User: The target is a copper-binding protein from Burkholderiales, possibly a single domain of it, and the binder is a nanobody.

Target sequence: MSIIKFLALSIFTAAAFHTAIAADHSMSATASASANSTNSDMTDGEVKKIDKSANKITLKHGDIKNLDMPGMTMVFRLKDPAVLDTFKVGDKVKFKAEKADGAIFATEIQVAK

Starting nanobody: DVQLVESGGGLVNPGGSLRLSCAASGRTSGLRLMGWFRQAPGKEREFVVAIYRNHPLPDAVSLEGRFTISRDNAKNTVYLQINSLRPEDTAVYYCASPVNGRYIDTSDPDDYDYWGQGTLVTVSS

Backbone model:
């Protein structure tokens, strides 16, 4: 019940919920620096259709925070056509949605476990 | 209650261009997703392209980027620009919008709740 016991307990909570320092929930699970561009904007999806000739992929996706867009199934353009060779219909993916040149792209798309 | 009215259809020559309009009236302040579909004689309705708020979505893969959607919020109007028209583009063109708040497959006409009466585009052969 002493202040000293609070310090020892804070090691466990600090590892999990230290203000900014614990960023472990954001660092070890999401890593603040290396995941900052992908972490808060990553969206879960499922591949419904692939068109390599048009460099397009149809995804059933969850909410896309950075576009204030709810979950739906829609077509996305890709910037790197070679990436499509790594996916199959039915794959679960994580991706970032970006608006560029007046169009919506799926970027940093990768298979999810 | 929402009403959608398409306009701008007509007879055009192959290789030409046409712009269709979809004017929305009624409770339009909540319309987020707007889609264009078309139905050729003897065929099922086919997805063309959609816009979510002010984000144009890619057109259907089969349309090769010839169809561009835009929105003028001040006029409550969505436009469909059709370029390089071909005889197979002959169809009745419909605009549609779903009610907000449910999951939508943008290409599935059954997911859309409000429909216009359509505007006919005829491309001479």
């Amino acid at each position: 019940m002493s202040i000293i016991k609070f310090l020892a307990l804070s090691i466990f909570t600090a590892a999990a919920f230290h203000t900014a320092i614990a960023a472990d929930h954001s660092m070890s699970a999401t890593a603040s620096a290396s995941a900052n561009s992908t972490n808060s904007d990553m969206t879960d999806g499922e591949v419904k259709k692939i068109d390599k000739s048009a460099n397009k992929i149809t995804l059933k996706h969850g909410d896309i925070k950075n576009l204030d867009m709810p979950g739906m199934t829609m077509v996305f353009r890709l910037k790197d056509p070679a990436v499509l060779d790594t996916f199959k219909v039915g794959d679960k993916v994580k991706f970032k949605a970006e608006k560029a040149d007046g169009a919506i792209f799926a970027t940093e798309i990768q298979v999810a476990k | 209650d929402v009403q959608l009215v398409e306009s701008g259809g007509g007879l055009v020559n192959p290789g030409g261009s046409l712009r269709l309009s979809c004017a929305a009236s009624g409770r339009t302040s909540g319309l987020r997703l707007m889609g264009w579909f078309r139905q050729a004689p003897g065929k099922e309705r086919e997805f063309v392209v959609a816009i979510y708020r002010n984000h144009p979505l890619p057109d259907a893969v089969s349309l090769e980027g010839r169809f561009t959607i835009s929105r003028d919020n001040a006029k409550n109007t969505v436009y469909l620009q059709i370029n390089s028209l071909r005889p197979e583009d002959t169809a009745v063109y419909y605009c549609a919008s779903p009610v907000n708040g449910r999951y939508i497959d943008t290409s599935d006409p059954d997911d859309y709740d409000y429909w216009g009466q359509g505007t006919l585009v005829t491309v001479s052969s």

Where is the site?

Model: It centres on the target's strand from M72 to R77 and the preceding loop, D68 to G71, with target K56, K60, K99 and I104 nearby. The nanobody engages it mainly through CDR2 and CDR3. All structures and outcomes here are computed, not measured, with each effect coming from a comparison of predicted interfaces.

Numbering is sequential along each chain, not an antibody scheme, and residues are the binder's unless marked as the target's. Each mutant is built on and compared with the incumbent, the best design so far.

User: What does N54→D do in CDR2? N54 has a backbone hydrogen bond to target K99.

Model: The mutant is about as likely to bind, by the model, so the starting design stays. D54 keeps the bond, which needs no particular side chain. Elsewhere, H55 meets target M69 and A60 bonds to target K56, without evident benefit.

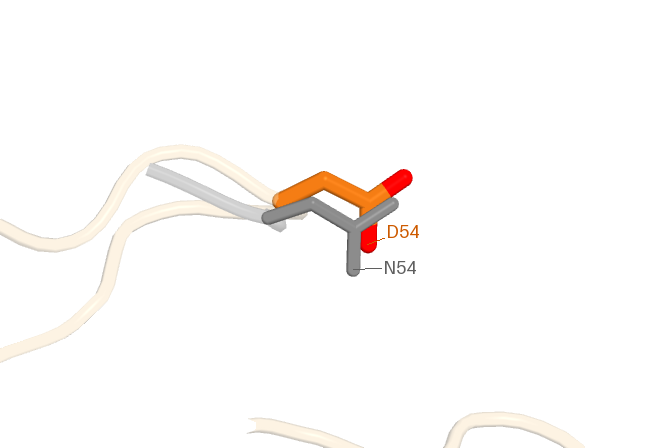
N54→D, with no target residue close enough to draw; close-ups show old side chains in gray, new ones in orange and target residues in blue. The close-ups each come from a single predicted structure, whose polar contacts are dashed; only those that persist from model to model count as bonds in the text.

User: What about D105→L with T106→H in CDR3? D105 rests against target T73, and T106 hydrogen-bonds to that residue's backbone.

Model: This is a poorer predicted binder, and both edits are dropped. The nanobody adopts a different pose, with L105 against target K56, V75 and R77, and H106 against target I104. Losing the bonds to target T73 may explain it, but neither edit can be singled out.

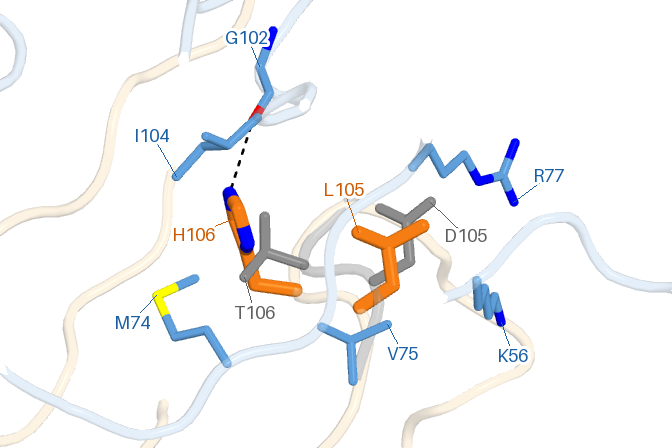
D105→L and T106→H near target K56, V75, R77 and I104, with the old binder overlaid on the new pose.

User: And Y103→H? This CDR3 tyrosine contacts target K60 and G71 through T73, hydrogen-bonding to target M72 and T73.

Model: The model makes this mutant more likely to bind, and it becomes the incumbent. H103 still lies against target K60, G71 and M72 and bonds to the backbone and side chain of target T73. A smaller polar ring may fit more comfortably, though the contacts show no obvious gain.

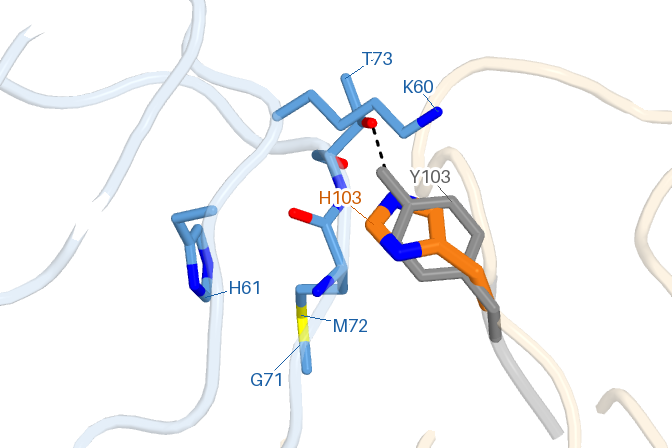
Y103→H beside target K60, G71, M72 and T73.

User: Binder I104 pairs backbone to backbone with target T73. How does I104→V fare?

Model: Predicted binding is essentially unchanged, and the edit is not kept. V104 makes the same pairing, probably because both branched side chains suit an extended backbone.

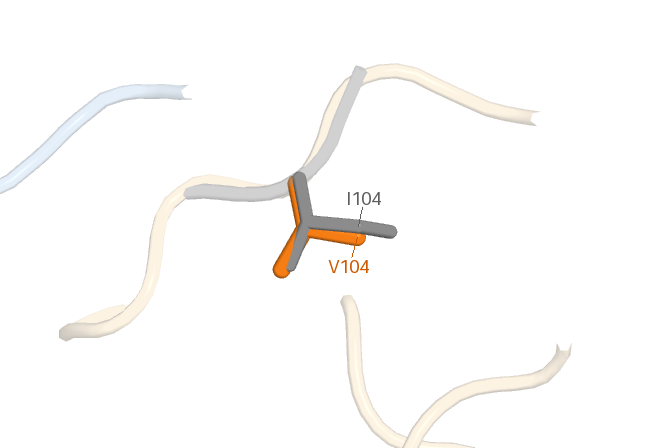
Binder I104→V, with no target residue near enough to draw.

User: Take L57→V with D105→L. L57, in CDR2, leans on target M74, and D105 on target T73.

Model: Together they give a much poorer predicted binder, so the incumbent stands. Each new residue keeps its partner, but the pose shifts and T106 loses a hydrogen bond to the backbone of target T73. That disturbance may be the cost, though either edit could cause it.

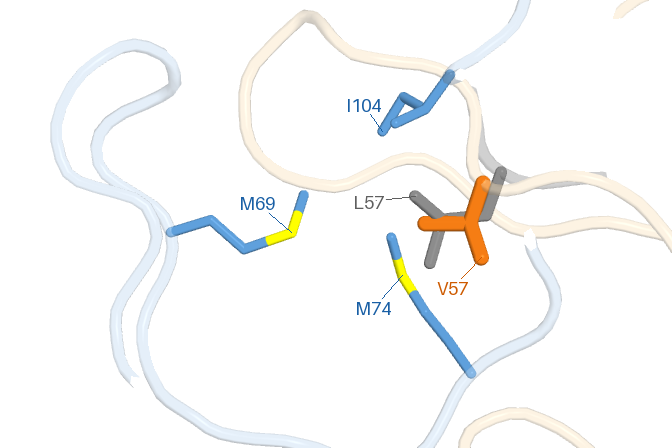
L57→V near target M69, M74 and I104.

User: What happens with H55→Y? In the incumbent, H55 touches target K99 and hydrogen-bonds to it and to the backbone of target L67.

Model: The model sees no real difference, and histidine stays. Y55 holds on to target K99 and reaches target I104, but loses the bond to target L67. Meanwhile, R32 gains a salt bridge and Y52 a hydrogen bond with target D68. The gains and loss may offset each other.

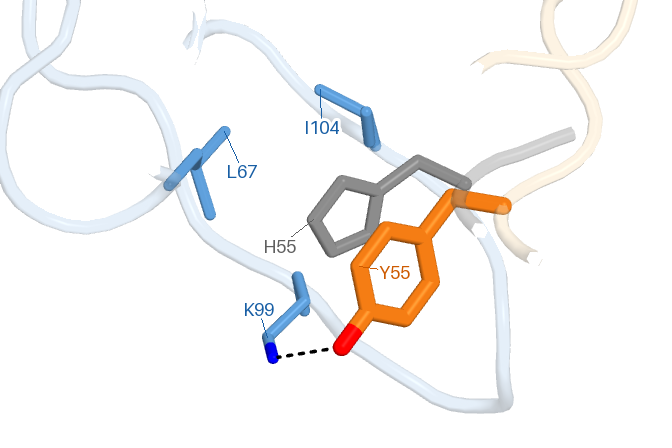
H55→Y among target L67, K99 and I104.

User: And H103→I, at the ring that lies against target K60, G71 and M72 and bonds to target T73?

Model: That mutant is less likely to bind, by the model, and is set aside. I103 only grazes target G71. Isoleucine has neither a flat ring nor side-chain hydrogen-bonding groups, which probably explains the lost contacts.

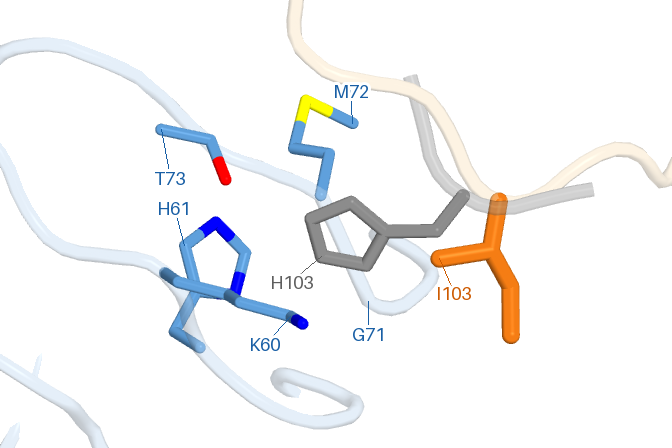
H103→I beside target K60, G71, M72 and T73.

User: D59, in CDR2, forms a salt bridge with target K56. What does D59→G do?

Model: It leaves an equally good predicted binder, and the incumbent remains. G59 hydrogen-bonds to target K56 through the backbone instead. Either that compensates, or the salt bridge contributes little.

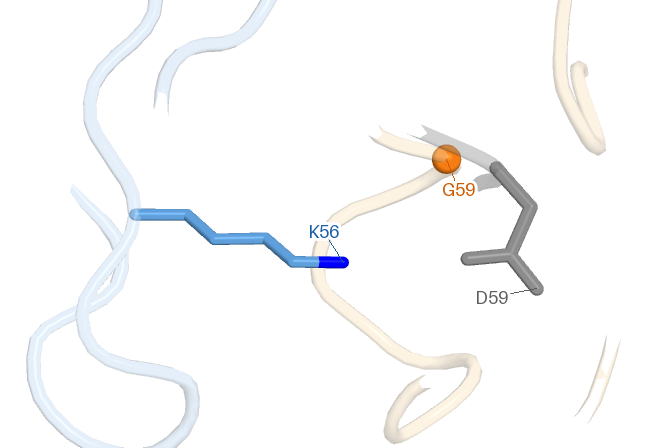
D59→G next to target K56.

User: How about Y52→N? This CDR2 tyrosine nestles against target M69, P70 and M72.

Model: Binding becomes far less likely, by the model, so tyrosine stays. N52 makes only glancing contact with those residues and target D68. Methionine and proline offer a nonpolar surface that a broad ring can cover and a short amide probably cannot.

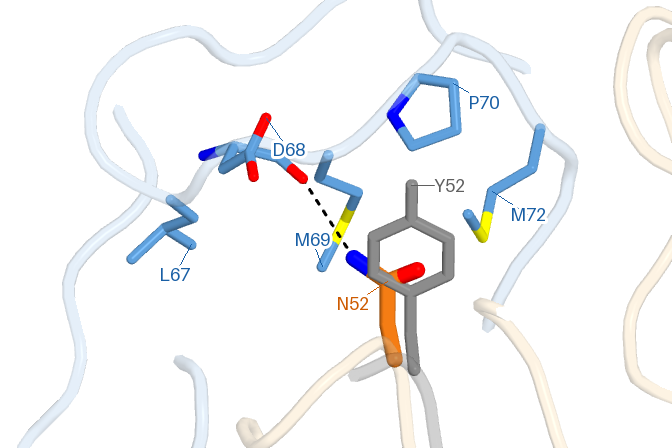
Y52→N facing target D68, M69, P70 and M72.

User: What about D105→I alone, where the aspartate rests against target T73?

Model: The result is a far poorer predicted binder, and it is discarded. The pose shifts, with I105 touching target M72 and pairing with the backbone of target T73. Aspartate's modest contact does not explain so large an effect; perhaps it helps set the shape of CDR3.

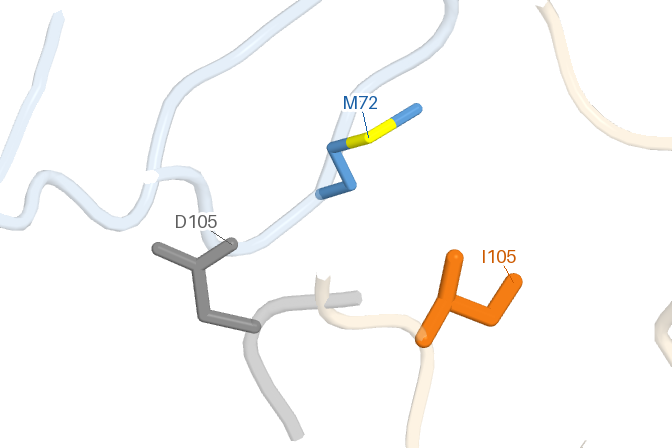
D105→I near target M72, with the old binder overlaid on the new pose.

User: Consider H103→E with D105→T. Both original residues engage target T73, and H103 also meets target K60, G71 and M72.

Model: The pair is less likely to bind, by the model, and neither edit carries forward. E103 forms a salt bridge with target K60 but gives up the ring's other contacts. T105 still touches target T73, while T106 loses a bond to that residue's backbone. The new charge pair apparently cannot cover these losses, though the edits' shares are unknown.

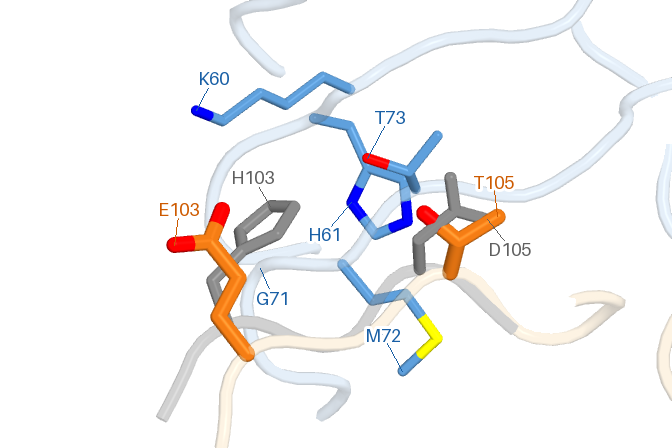
H103→E and D105→T near target K60, G71, M72 and T73.

User: What of H55→I with P58→E in CDR2? H55 bonds to target L67 and K99, and P58 sits against target V75 and R77.

Model: This is a better predicted binder, and the new incumbent carries both edits. I55 trades the hydrogen bonds for nonpolar contact with target I104. E58 forms salt bridges with target K56 and R77, lies along target V75 to R77, and bonds to the backbone of target I104. An acid plausibly suits that basic patch, but the gain belongs to the pair.

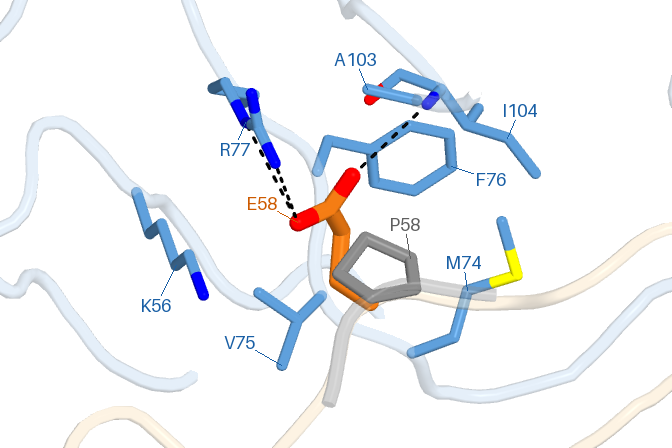
P58→E among target K56, V75, F76, R77 and I104.

User: I55 now touches target I104. How does I55→L compare?

Model: It is neither more nor less likely to bind, by the model, so isoleucine stays. L55 reaches target L67 and K99 as well as target I104. Added contact at this position seems to bring little.

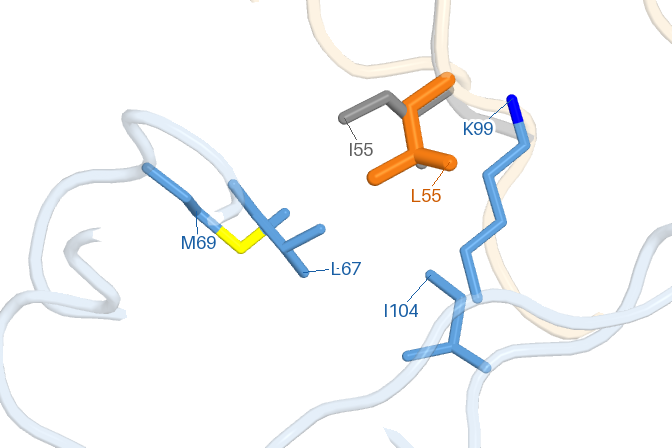
I55→L near target L67, M69, K99 and I104.

User: And P56→A, where the CDR2 proline just brushes target I104?

Model: The prediction hardly moves, and proline is retained. A56 only skims target G102 and I104. The position looks peripheral, and the loop apparently manages without proline's rigidity.

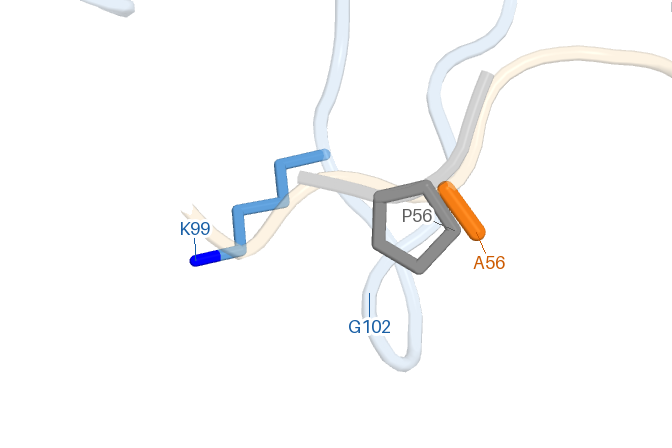
P56→A near target K99 and G102.

User: What does Y52→P do to the residue covering target M69, P70 and M72?

Model: It makes a much poorer predicted binder and is dropped. The model cannot place the nanobody reliably, so no new contacts can be trusted. As with asparagine, losing the aromatic ring is a likely cause, and proline may also distort the backbone.

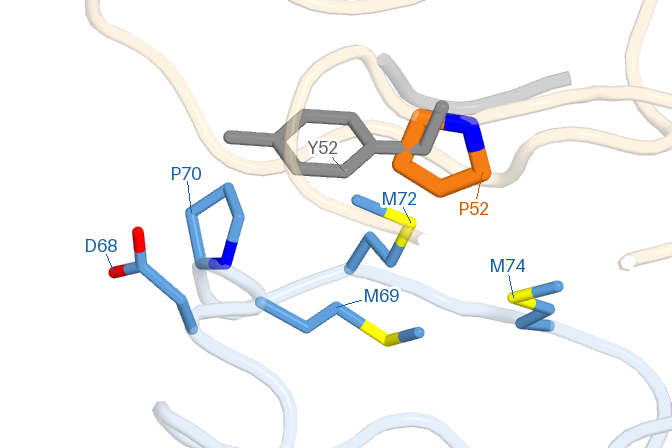
Y52→P with target D68, M69, P70, M72 and M74.

User: S107, in CDR3, has no consistent contact with the target. What about S107→L?

Model: By the model, this mutant is more likely to bind, and it takes over as incumbent. L107 settles against target M74 and V75, and T106 gains contact with target M72. Leucine probably covers nonpolar surface that serine is too short and polar to use.

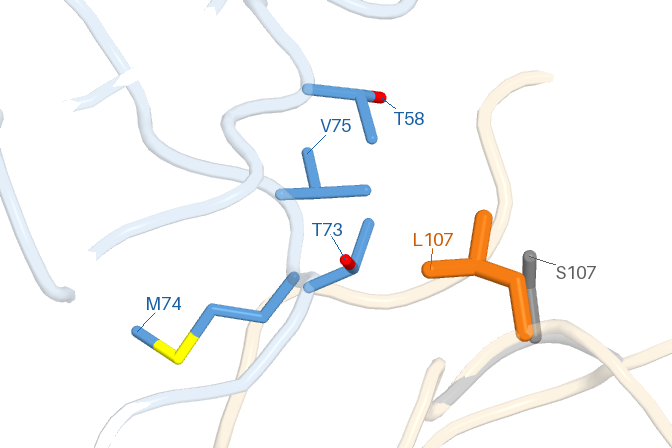
S107→L beside target T58, T73, M74 and V75.

User: How about I104→V with L107→M? Binder I104 pairs with the backbone of target T73, and L107 touches target M74 and V75.

Model: The two designs are comparable predicted binders, so the incumbent holds. V104 keeps the pairing, while M107 contacts only target V75. E58 loses touch with target F76, and D59 loses a backbone bond to target K56. These losses seem tolerable, perhaps because position 107 still supplies a sizeable nonpolar side chain.

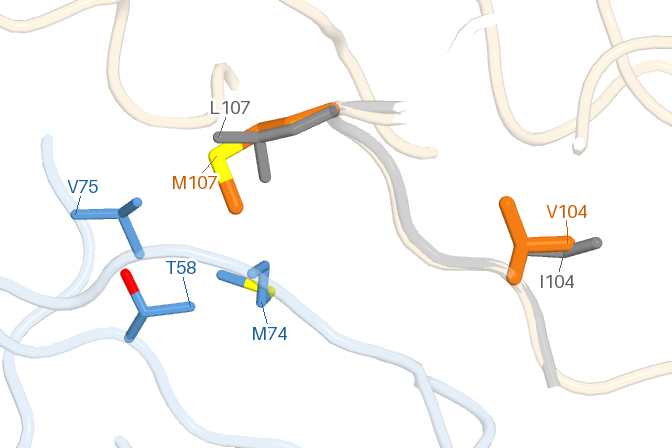
I104→V and L107→M with target T58, M74 and V75, the old binder overlaid on the new pose.

User: And T106→V? The threonine touches target M72 and bonds to the backbone of target T73 through both main chain and side chain.

Model: The likelihood of binding stays level, by the model, and threonine remains. V106 lacks the hydroxyl bond but keeps the backbone pairing and lies along target M72 to M74. Its similar shape and added nonpolar contact may make up the difference.

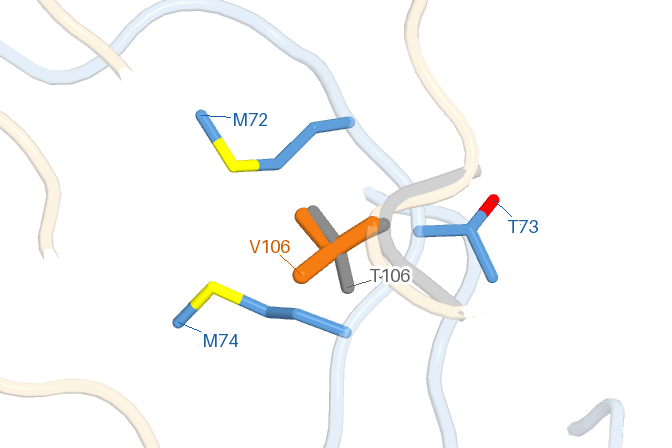
T106→V alongside target M72, T73 and M74.

User: Which design comes out best overall?

Model: The one carrying Y103→H, H55→I, P58→E and S107→L. It is a far better predicted binder than the start, with a confidently modelled interface.

Final sequence: DVQLVESGGGLVNPGGSLRLSCAASGRTSGLRLMGWFRQAPGKEREFVVAIYRNIPLEDAVSLEGRFTISRDNAKNTVYLQINSLRPEDTAVYYCASPVNGRHIDTLDPDDYDYWGQGTLVTVSS

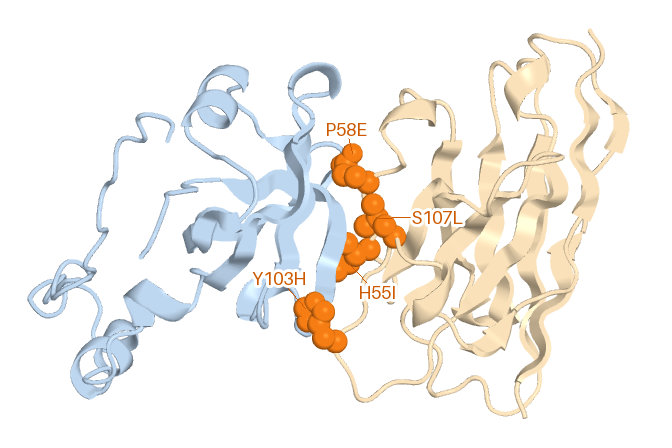
The final complex, with the target in pale blue, the binder in pale orange and the side chains that differ from the start as orange spheres.

User: So what does this target want from a binder?

Model: The predictions favor a CDR3 whose backbone pairs with target T73 through positions 104 and 106, where valine serves about as well as the original residues. Around that pairing, they favor a hydrogen-bonding ring at 103, histidine over tyrosine; aspartate at 105; and a sizeable nonpolar side chain at 107, facing target M74 and V75.

In CDR2, they favor tyrosine at 52 over target M69, P70 and M72. Glutamate at 58, by target K56 and R77, is favored together with isoleucine or leucine at 55. R53 pairs with target D68 and L57 meets target M74, though neither is tested alone. Positions 54, 56 and 59 tolerate the edits tried.

The predictions argue against losing the ring at 52 or 103, and against replacing D105: every mutant lacking that aspartate fares worse, although only isoleucine is tried there alone.